The surface that this nanobody covers on its target, a glyoxalase from Actinomycetes, is a patch of β-strands and neighboring loops, one of which presents a methionine, a proline and a tryptophan. All structures and outcomes here are computed, and none has been checked by experiment.

Target sequence: MEISHLQKLTIPVADQDKAKAFYVDTLGFEVRNDTPLPMGNNARWIEVAPAGGQASFVLCNWMPDAPHVVNVMLQTKNTDADVESLRQAGLTVDDPMQTPWGKQATFSDPDGNTFVLTDGAS

Starting nanobody: QVQLVESGGGLVQAGGSLRLSCAASGFLPGALQIAWYRQAPGKEREWVAAINVETNEIKYADSVKGRFTISRDNAKNTVYLQMNSLKPEDTAVYYCYVLLGRMYWGQGTQVTVSA

In silico complex, binder last:
Amino acid sequence: MEISHLQKLTIPVADQDKAKAFYVDTLGFEVRNDTPLPMGNNARWIEVAPAGGQASFVLCNWMPDAPHVVNVMLQTKNTDADVESLRQAGLTVDDPMQTPWGKQATFSDPDGNTFVLTDGAS
Amino acid sequence: QVQLVESGGGLVQAGGSLRLSCAASGFLPGALQIAWYRQAPGKEREWVAAINVETNEIKYADSVKGRFTISRDNAKNTVYLQMNSLKPEDTAVYYCYVLLGRMYWGQGTQVTVSA
């Protein structure tokens, strides 16, 4: 097997503009691509990613029956600081929990996709 | 949604043993982490034993190493904590914890270790 890296992960979203605002404005991700698709419904190819991240997230609205993604692990330098930022942005986020693998917290995007913040070594 | 119900707590003399069980209503093999936490009066909730489900790596708090064993039975959708050589300082409410899209907690079961 010669797989070298994760290129892209598709994230099912209902409203691409709302989702883009969440990932960019709330999570601080960069826009890697935002181009129209020839589908006649104003669908766009929207890719977002953390700065310096190799893999990107495709915010996809053309798969209405796709299950939500769950347990997307995001490495951060400081889980406590990020939870405070999320709360200031209006998210309901439970208190972080200390684990043997770092301090961790969970949050959901507007569509119910779930993420885990961790500041421990991977 | 995941619901967790702990059982097996109680009063035991120092040096004794207890086995805690946590019945889950969700699919435990899909979890990221499964753990037991405890909270003594006036203290913060702390992990004592945890499984990273993806790697099967198991970690124990230093205070319980060699005395406690975490395990699971995926067919029964159940998590266990075998507690041996119990000490009065192990007295706490013990909580089952599952990380599966969210952090899920049981209601807790009381363990009391008398001198």

Residues are numbered sequentially along each chain, not by an antibody scheme. At the start, the binder's Gln33, Trp47, Ala50, Asn52, Glu57 and Lys59 gather around target Pro100 and Trp101, while its Tyr37, Met103 and Trp105 meet target Met97. Binder Leu32 lies against target Asn71 and Met73, binder Leu99 rests on target Val116, and the backbone of binder Gly101 hydrogen-bonds to target Asn71. Every swap is in the binder, and each variant is built on the running best, initially this starting design.

Once L32N is made, the binder is predicted to grip the target more loosely than the running best does. Leu32, in CDR1, covers target Asn71 and Met73, and with asparagine there the binder cannot be placed reliably. A polar amide is probably a poor partner for the methionine.

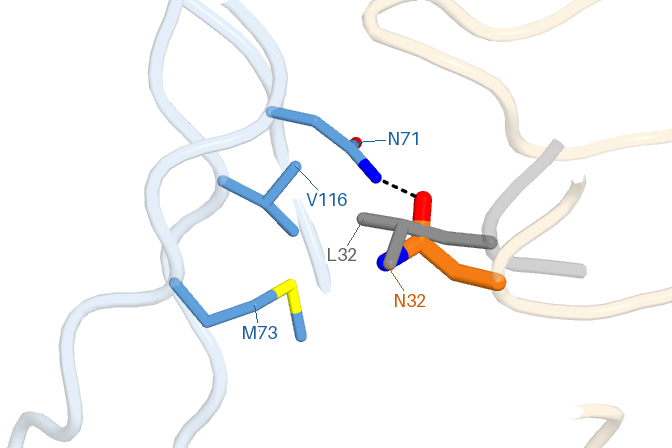
L32N near target Asn71, Met73 and Val116, with the old side chain gray, the new one orange and target residues blue. Only one of the repeated predictions is pictured each time, with dashes for its possible hydrogen bonds; the description keeps to bonds found in a majority of the models.

The modelled interface of N52K+N56G+L100N+R102K is likely better than that of the running best. In CDR3, Asn100 hydrogen-bonds to target Asn71, which leucine only grazed. Binder Lys52 lies against target Trp101 as asparagine did, position 56 stays off the target, and position 102 still skims target Thr106. Binder Met103 loses its contact with target Ala105. The new hydrogen bond may help, but no swap can be credited alone. All four are carried forward.

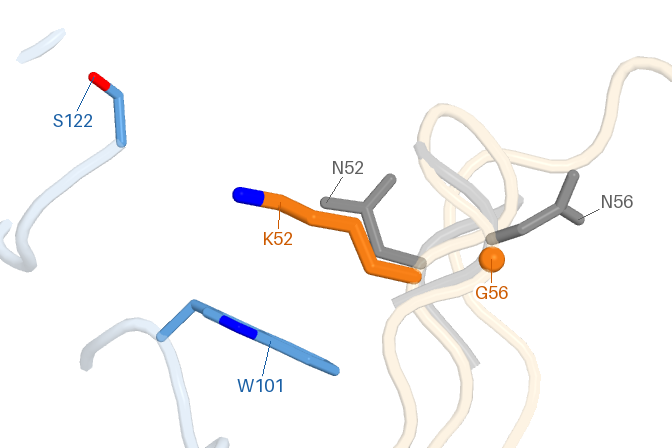
N52K and N56G, with target Trp101 and Ser122.

For predicted binding, A50R is very harmful. Ala50, in CDR2, fits against target Pro100 and Trp101, and the variant yields no dependable complex. A space that suits a methyl group probably cannot take a long, charged side chain.

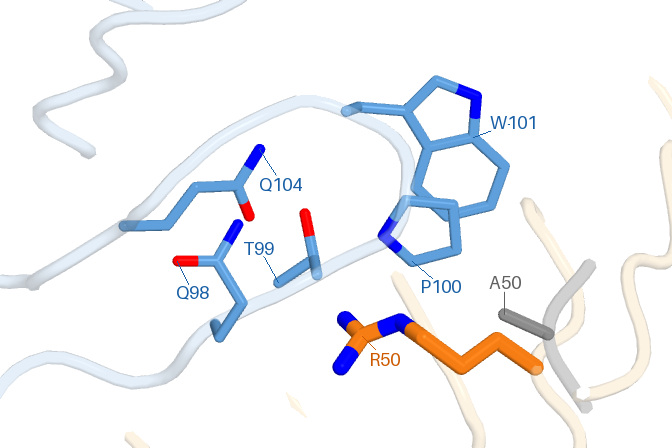
A50R beside target Gln98, Thr99, Pro100, Trp101 and Gln104.

The G30D+L32A+L99Q+G101A variant is likely to bind far less avidly than the running best. It replaces both leucines that cover target Met73 and Val116, along with glycines beside target Asn71, and its position on the target becomes uncertain. Lost hydrophobic contact is a plausible cause, though the swaps cannot be separated.

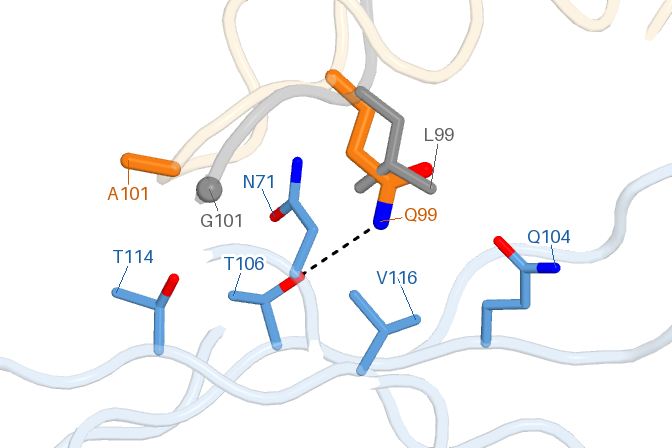
G101A and L99Q, with target Asn71, Thr106 and Val116.

With P29S+N100L, the binder is expected to grip about as tightly as the running best. Position 29 makes no lasting contact either way. Binder Leu100 gives up the hydrogen bond to target Asn71, while binder Met103 regains target Ala105, so that bond seems dispensable or its loss offset. Neither swap is kept.

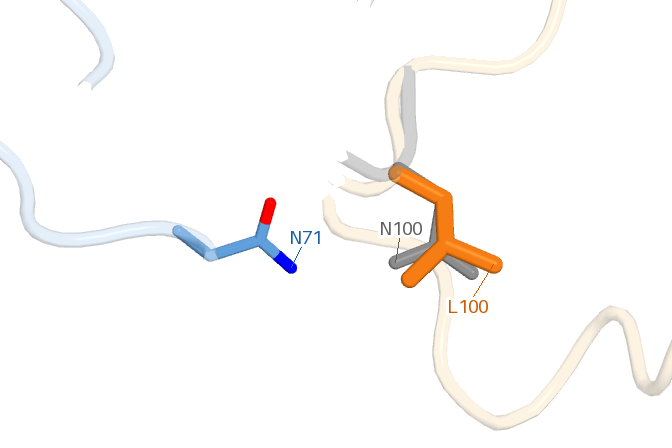
N100L next to target Asn71.

For G30R+K59L+N100L+G101T, the computed interface is likely far worse than that of the running best. Binder Lys59 lay across target Pro100 and Trp101, and binder Gly101 bonded to target Asn71 through its backbone. No trustworthy arrangement emerges afterward. Branched side chains may fit these places poorly, but the cause is unresolved.

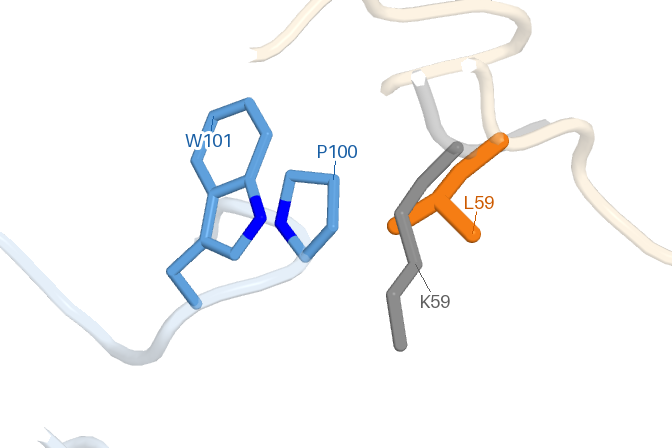
K59L beside target Pro100 and Trp101.

L32G+G101L does great harm to predicted binding. Glycine at binder position 32 removes the side chain that met target Asn71 and Met73, while leucine at 101 adds bulk to CDR3. The complex cannot be modelled with confidence, so uncovering the methionine is only a possible explanation.

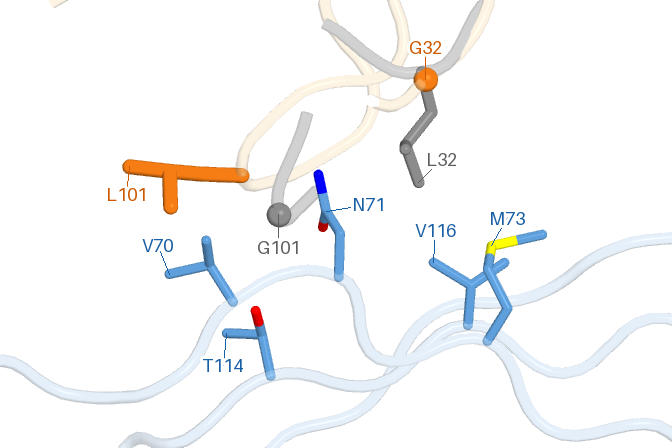
G101L and L32G, with target Val70, Asn71 and Met73.

The G101L+K102T variant is predicted to bind about as well as the running best. Binder Leu101 keeps the backbone hydrogen bond to target Asn71 and adds contact with target Val70, while binder Thr102 only brushes target Asp94 and Thr106. Leucine can evidently fit at 101, which points toward L32G as the trouble in the previous variant. Neither swap is kept.

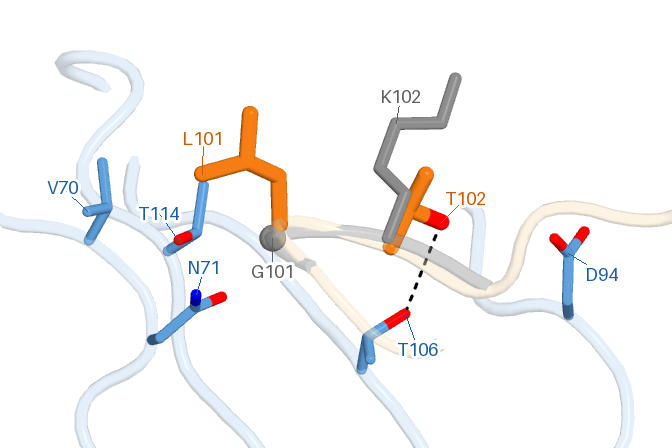
G101L and K102T, with target Val70, Asn71, Asp94 and Thr106.

Once L32W+L99R+N100D+G101A is made, the modelled grip is looser than that of the running best. Binder Trp32 still covers target Asn71 and Met73, but Arg99 leaves target Val116 to hydrogen-bond with target Thr106. The backbone bond to target Asn71 now comes from binder Asp100 instead of position 101. Binder Gln33 loses its bond to target Gln104. New contacts, from binder Lys52 to target Ser122 and binder Tyr97 to target Met97, apparently do not make up the difference.

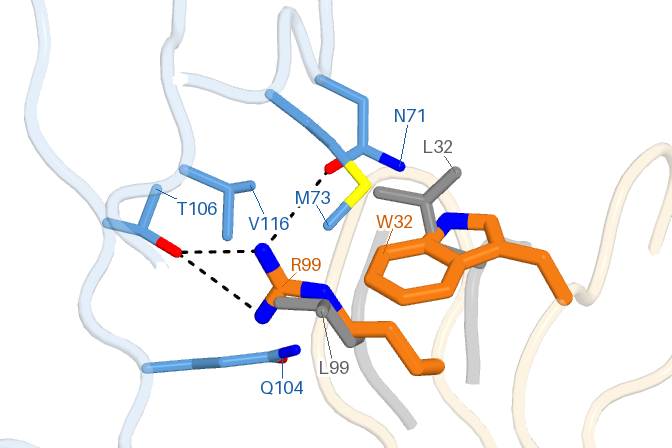
L32W and L99R, with target Asn71, Met73, Thr106 and Val116.

The predicted interface of K59Y+L99D is likely much poorer than that of the running best. The swaps replace the lysine on target Pro100 and Trp101 and the leucine on target Val116, leaving no convincing binding mode. A carboxylate would be costly to bury against valine, though the tyrosine may share the blame.

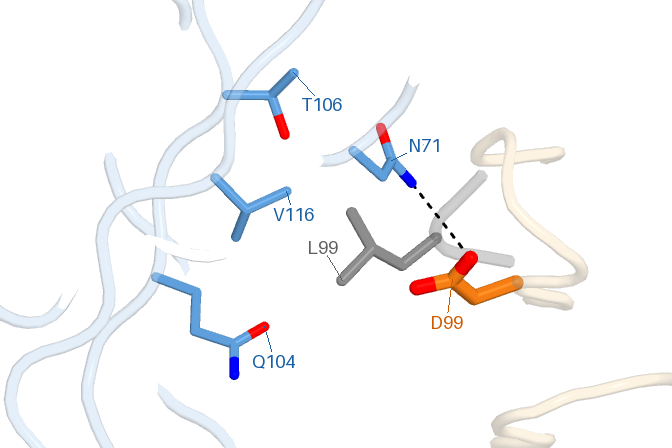
L99D among target Asn71, Gln104, Thr106 and Val116.

For computed binding, L32N+L99G is harmful. Binder Asn32 only skims target Met73 and Gln104, and Gly99 no longer reaches target Val116. Binder Gln33 and Tyr97 pick up target Thr99 and Met97 respectively, and binder Asn100 now bonds to target Asn71 through its backbone. These adjustments seem unable to replace the leucines' nonpolar contact with the strands.

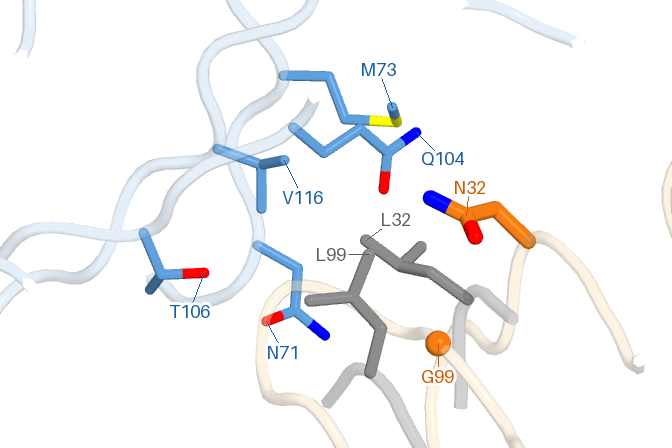
L32N and L99G, with target Met73, Gln104 and Val116.

The L32I+E57R variant is expected to bind about as avidly as the running best. Isoleucine preserves the contacts with target Asn71 and Met73, consistent with a preference for a leucine-sized hydrophobic group. Binder Arg57 loses glutamate's hydrogen bond and close contact with target Trp101, while the backbone of binder Gly30 gains a bond to target Asn71, perhaps in compensation. The running best stays.

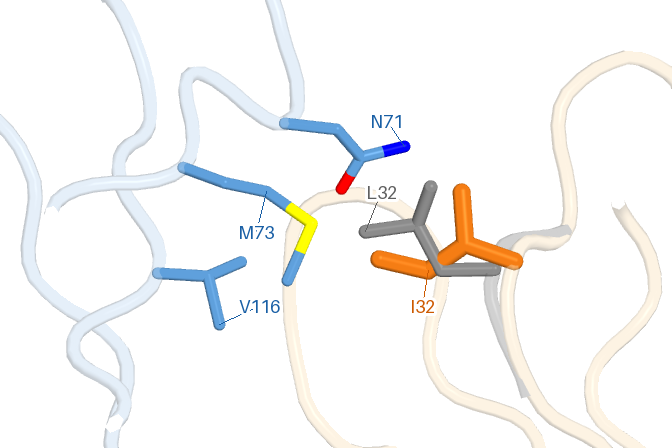
L32I near target Asn71, Met73 and Val116.

With I51F, the predicted grip is about as tight as that of the running best. Either side chain at this CDR2 position makes only glancing contact with target Trp101, so the ring probably has little to add. The swap is not kept.

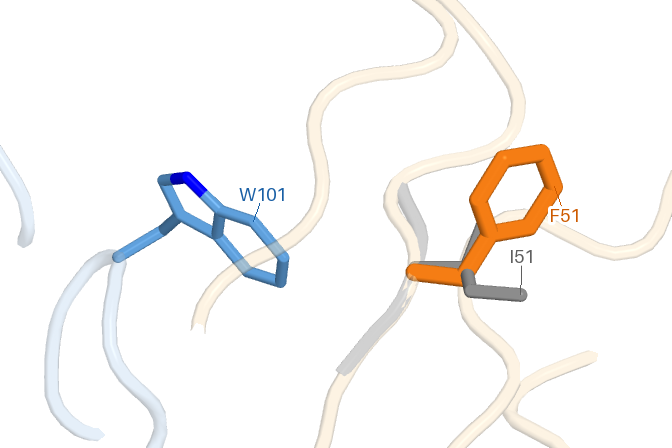
I51F near target Trp101.

The modelled interface of K102R is likely equal to that of the running best. Both basic residues merely brush target Thr106, which suggests that R102K contributed little to the earlier gain. Lysine stays.

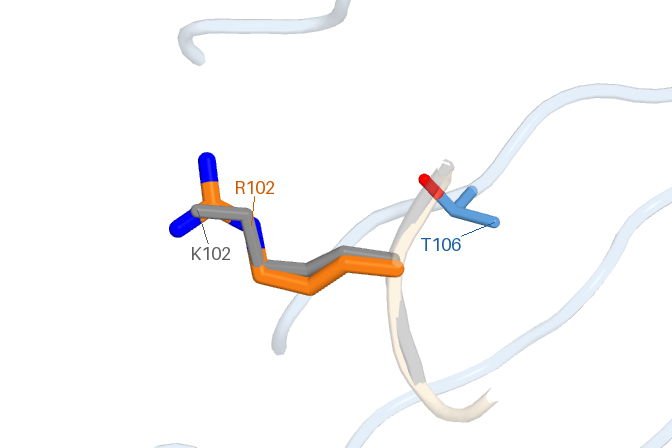
K102R near target Thr106.

N100Y+G101L is detrimental to predicted binding. Binder Tyr100 bonds to target Asn71 through its backbone, while Leu101 meets target Val70 but loses the bond that glycine made to Asn71. Binder Leu32 and Leu99 also come away from target Met73 and Val116. Since Leu101 was tolerated before, adjacent bulky residues may be shifting CDR3 and unseating those contacts.

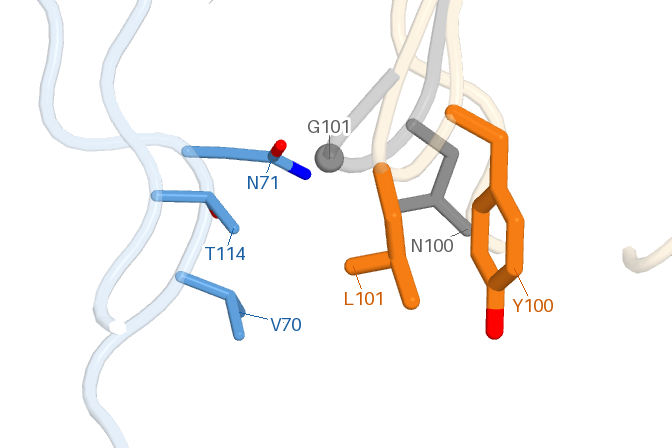
G101L and N100Y, with target Val70, Asn71 and Thr114.

The P29S+G30N variant is predicted to bind more avidly than the running best. Binder position 29 remains off the target, and Asn30 grazes target Asn71 as glycine did, so the contacts do not explain the gain. A change in the shape or flexibility of CDR1 is possible. Both swaps are carried forward.

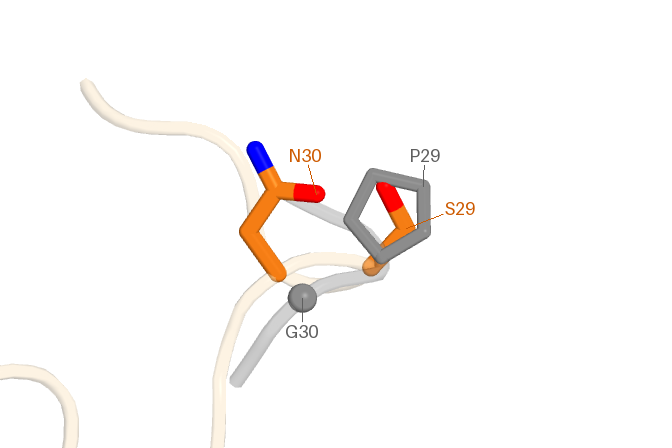
G30N and P29S, with no target residue near enough to draw.

Once E57Y+L99Y is made, the binder is expected to grip far more loosely than the running best. Binder Glu57 hydrogen-bonded to target Trp101 and Leu99 sat on target Val116, and with tyrosines there no reliable complex is found. Position 57 accepted arginine earlier, so a poorly fitting ring at 99 is the likelier cause, though it is not isolated.

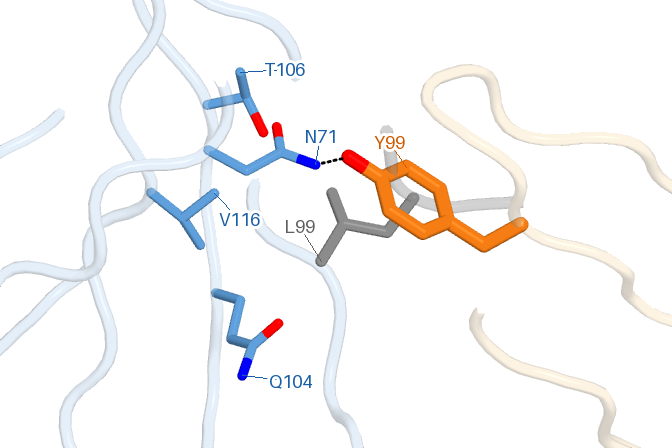
L99Y among target Asn71, Gln104, Thr106 and Val116.

The computed interface of E54G is likely better than that of the running best. Neither residue at this CDR2 position holds a contact with the target, but binder Trp47 now also reaches target Gln98. Glycine may let the loop settle differently, or removing the charge may help. The swap is kept.

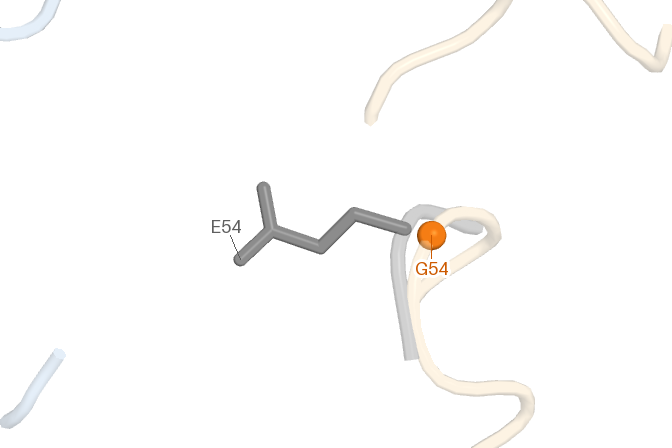
E54G, with no target residue near enough to draw.

The overall best design is P29S+G30N+N52K+E54G+N56G+L100N+R102K. Its interface is modelled with confidence and is predicted to be far better than that of the start.

Final sequence: QVQLVESGGGLVQAGGSLRLSCAASGFLSNALQIAWYRQAPGKEREWVAAIKVGTGEIKYADSVKGRFTISRDNAKNTVYLQMNSLKPEDTAVYYCYVLNGKMYWGQGTQVTVSA

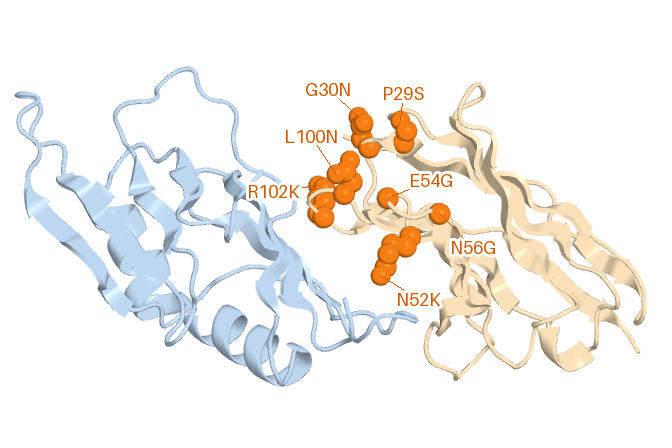
The whole final complex, with the target pale blue, the binder pale orange and side chains that differ from the start as orange spheres.

Against this target, the predictions favor medium-sized aliphatic side chains over the strands: leucine or isoleucine at binder position 32 for target Met73, and leucine at 99 for target Val116. Around target Pro100 and Trp101, they favor a small alanine at binder position 50, accompanied by Gln33, Trp47, Lys52, Lys59 and the apparently more replaceable Glu57. Binder Tyr37, Met103 and Trp105, which were never varied, give target Met97 aromatic and nonpolar neighbors. Target Asn71 takes hydrogen bonds from binder Asn100 and the backbone at 101, though the first appears optional. Away from the main contacts, the predictions favor Ser29 with Asn30, and glycine at 54, in the binder's loops.

They disfavor arginine at binder position 50 and asparagine at 32. On the evidence of combined swaps, they also argue against shrinking position 32, putting charged, polar, aromatic or tiny residues at 99, replacing Lys59, and placing bulky side chains at 100 and 101 together.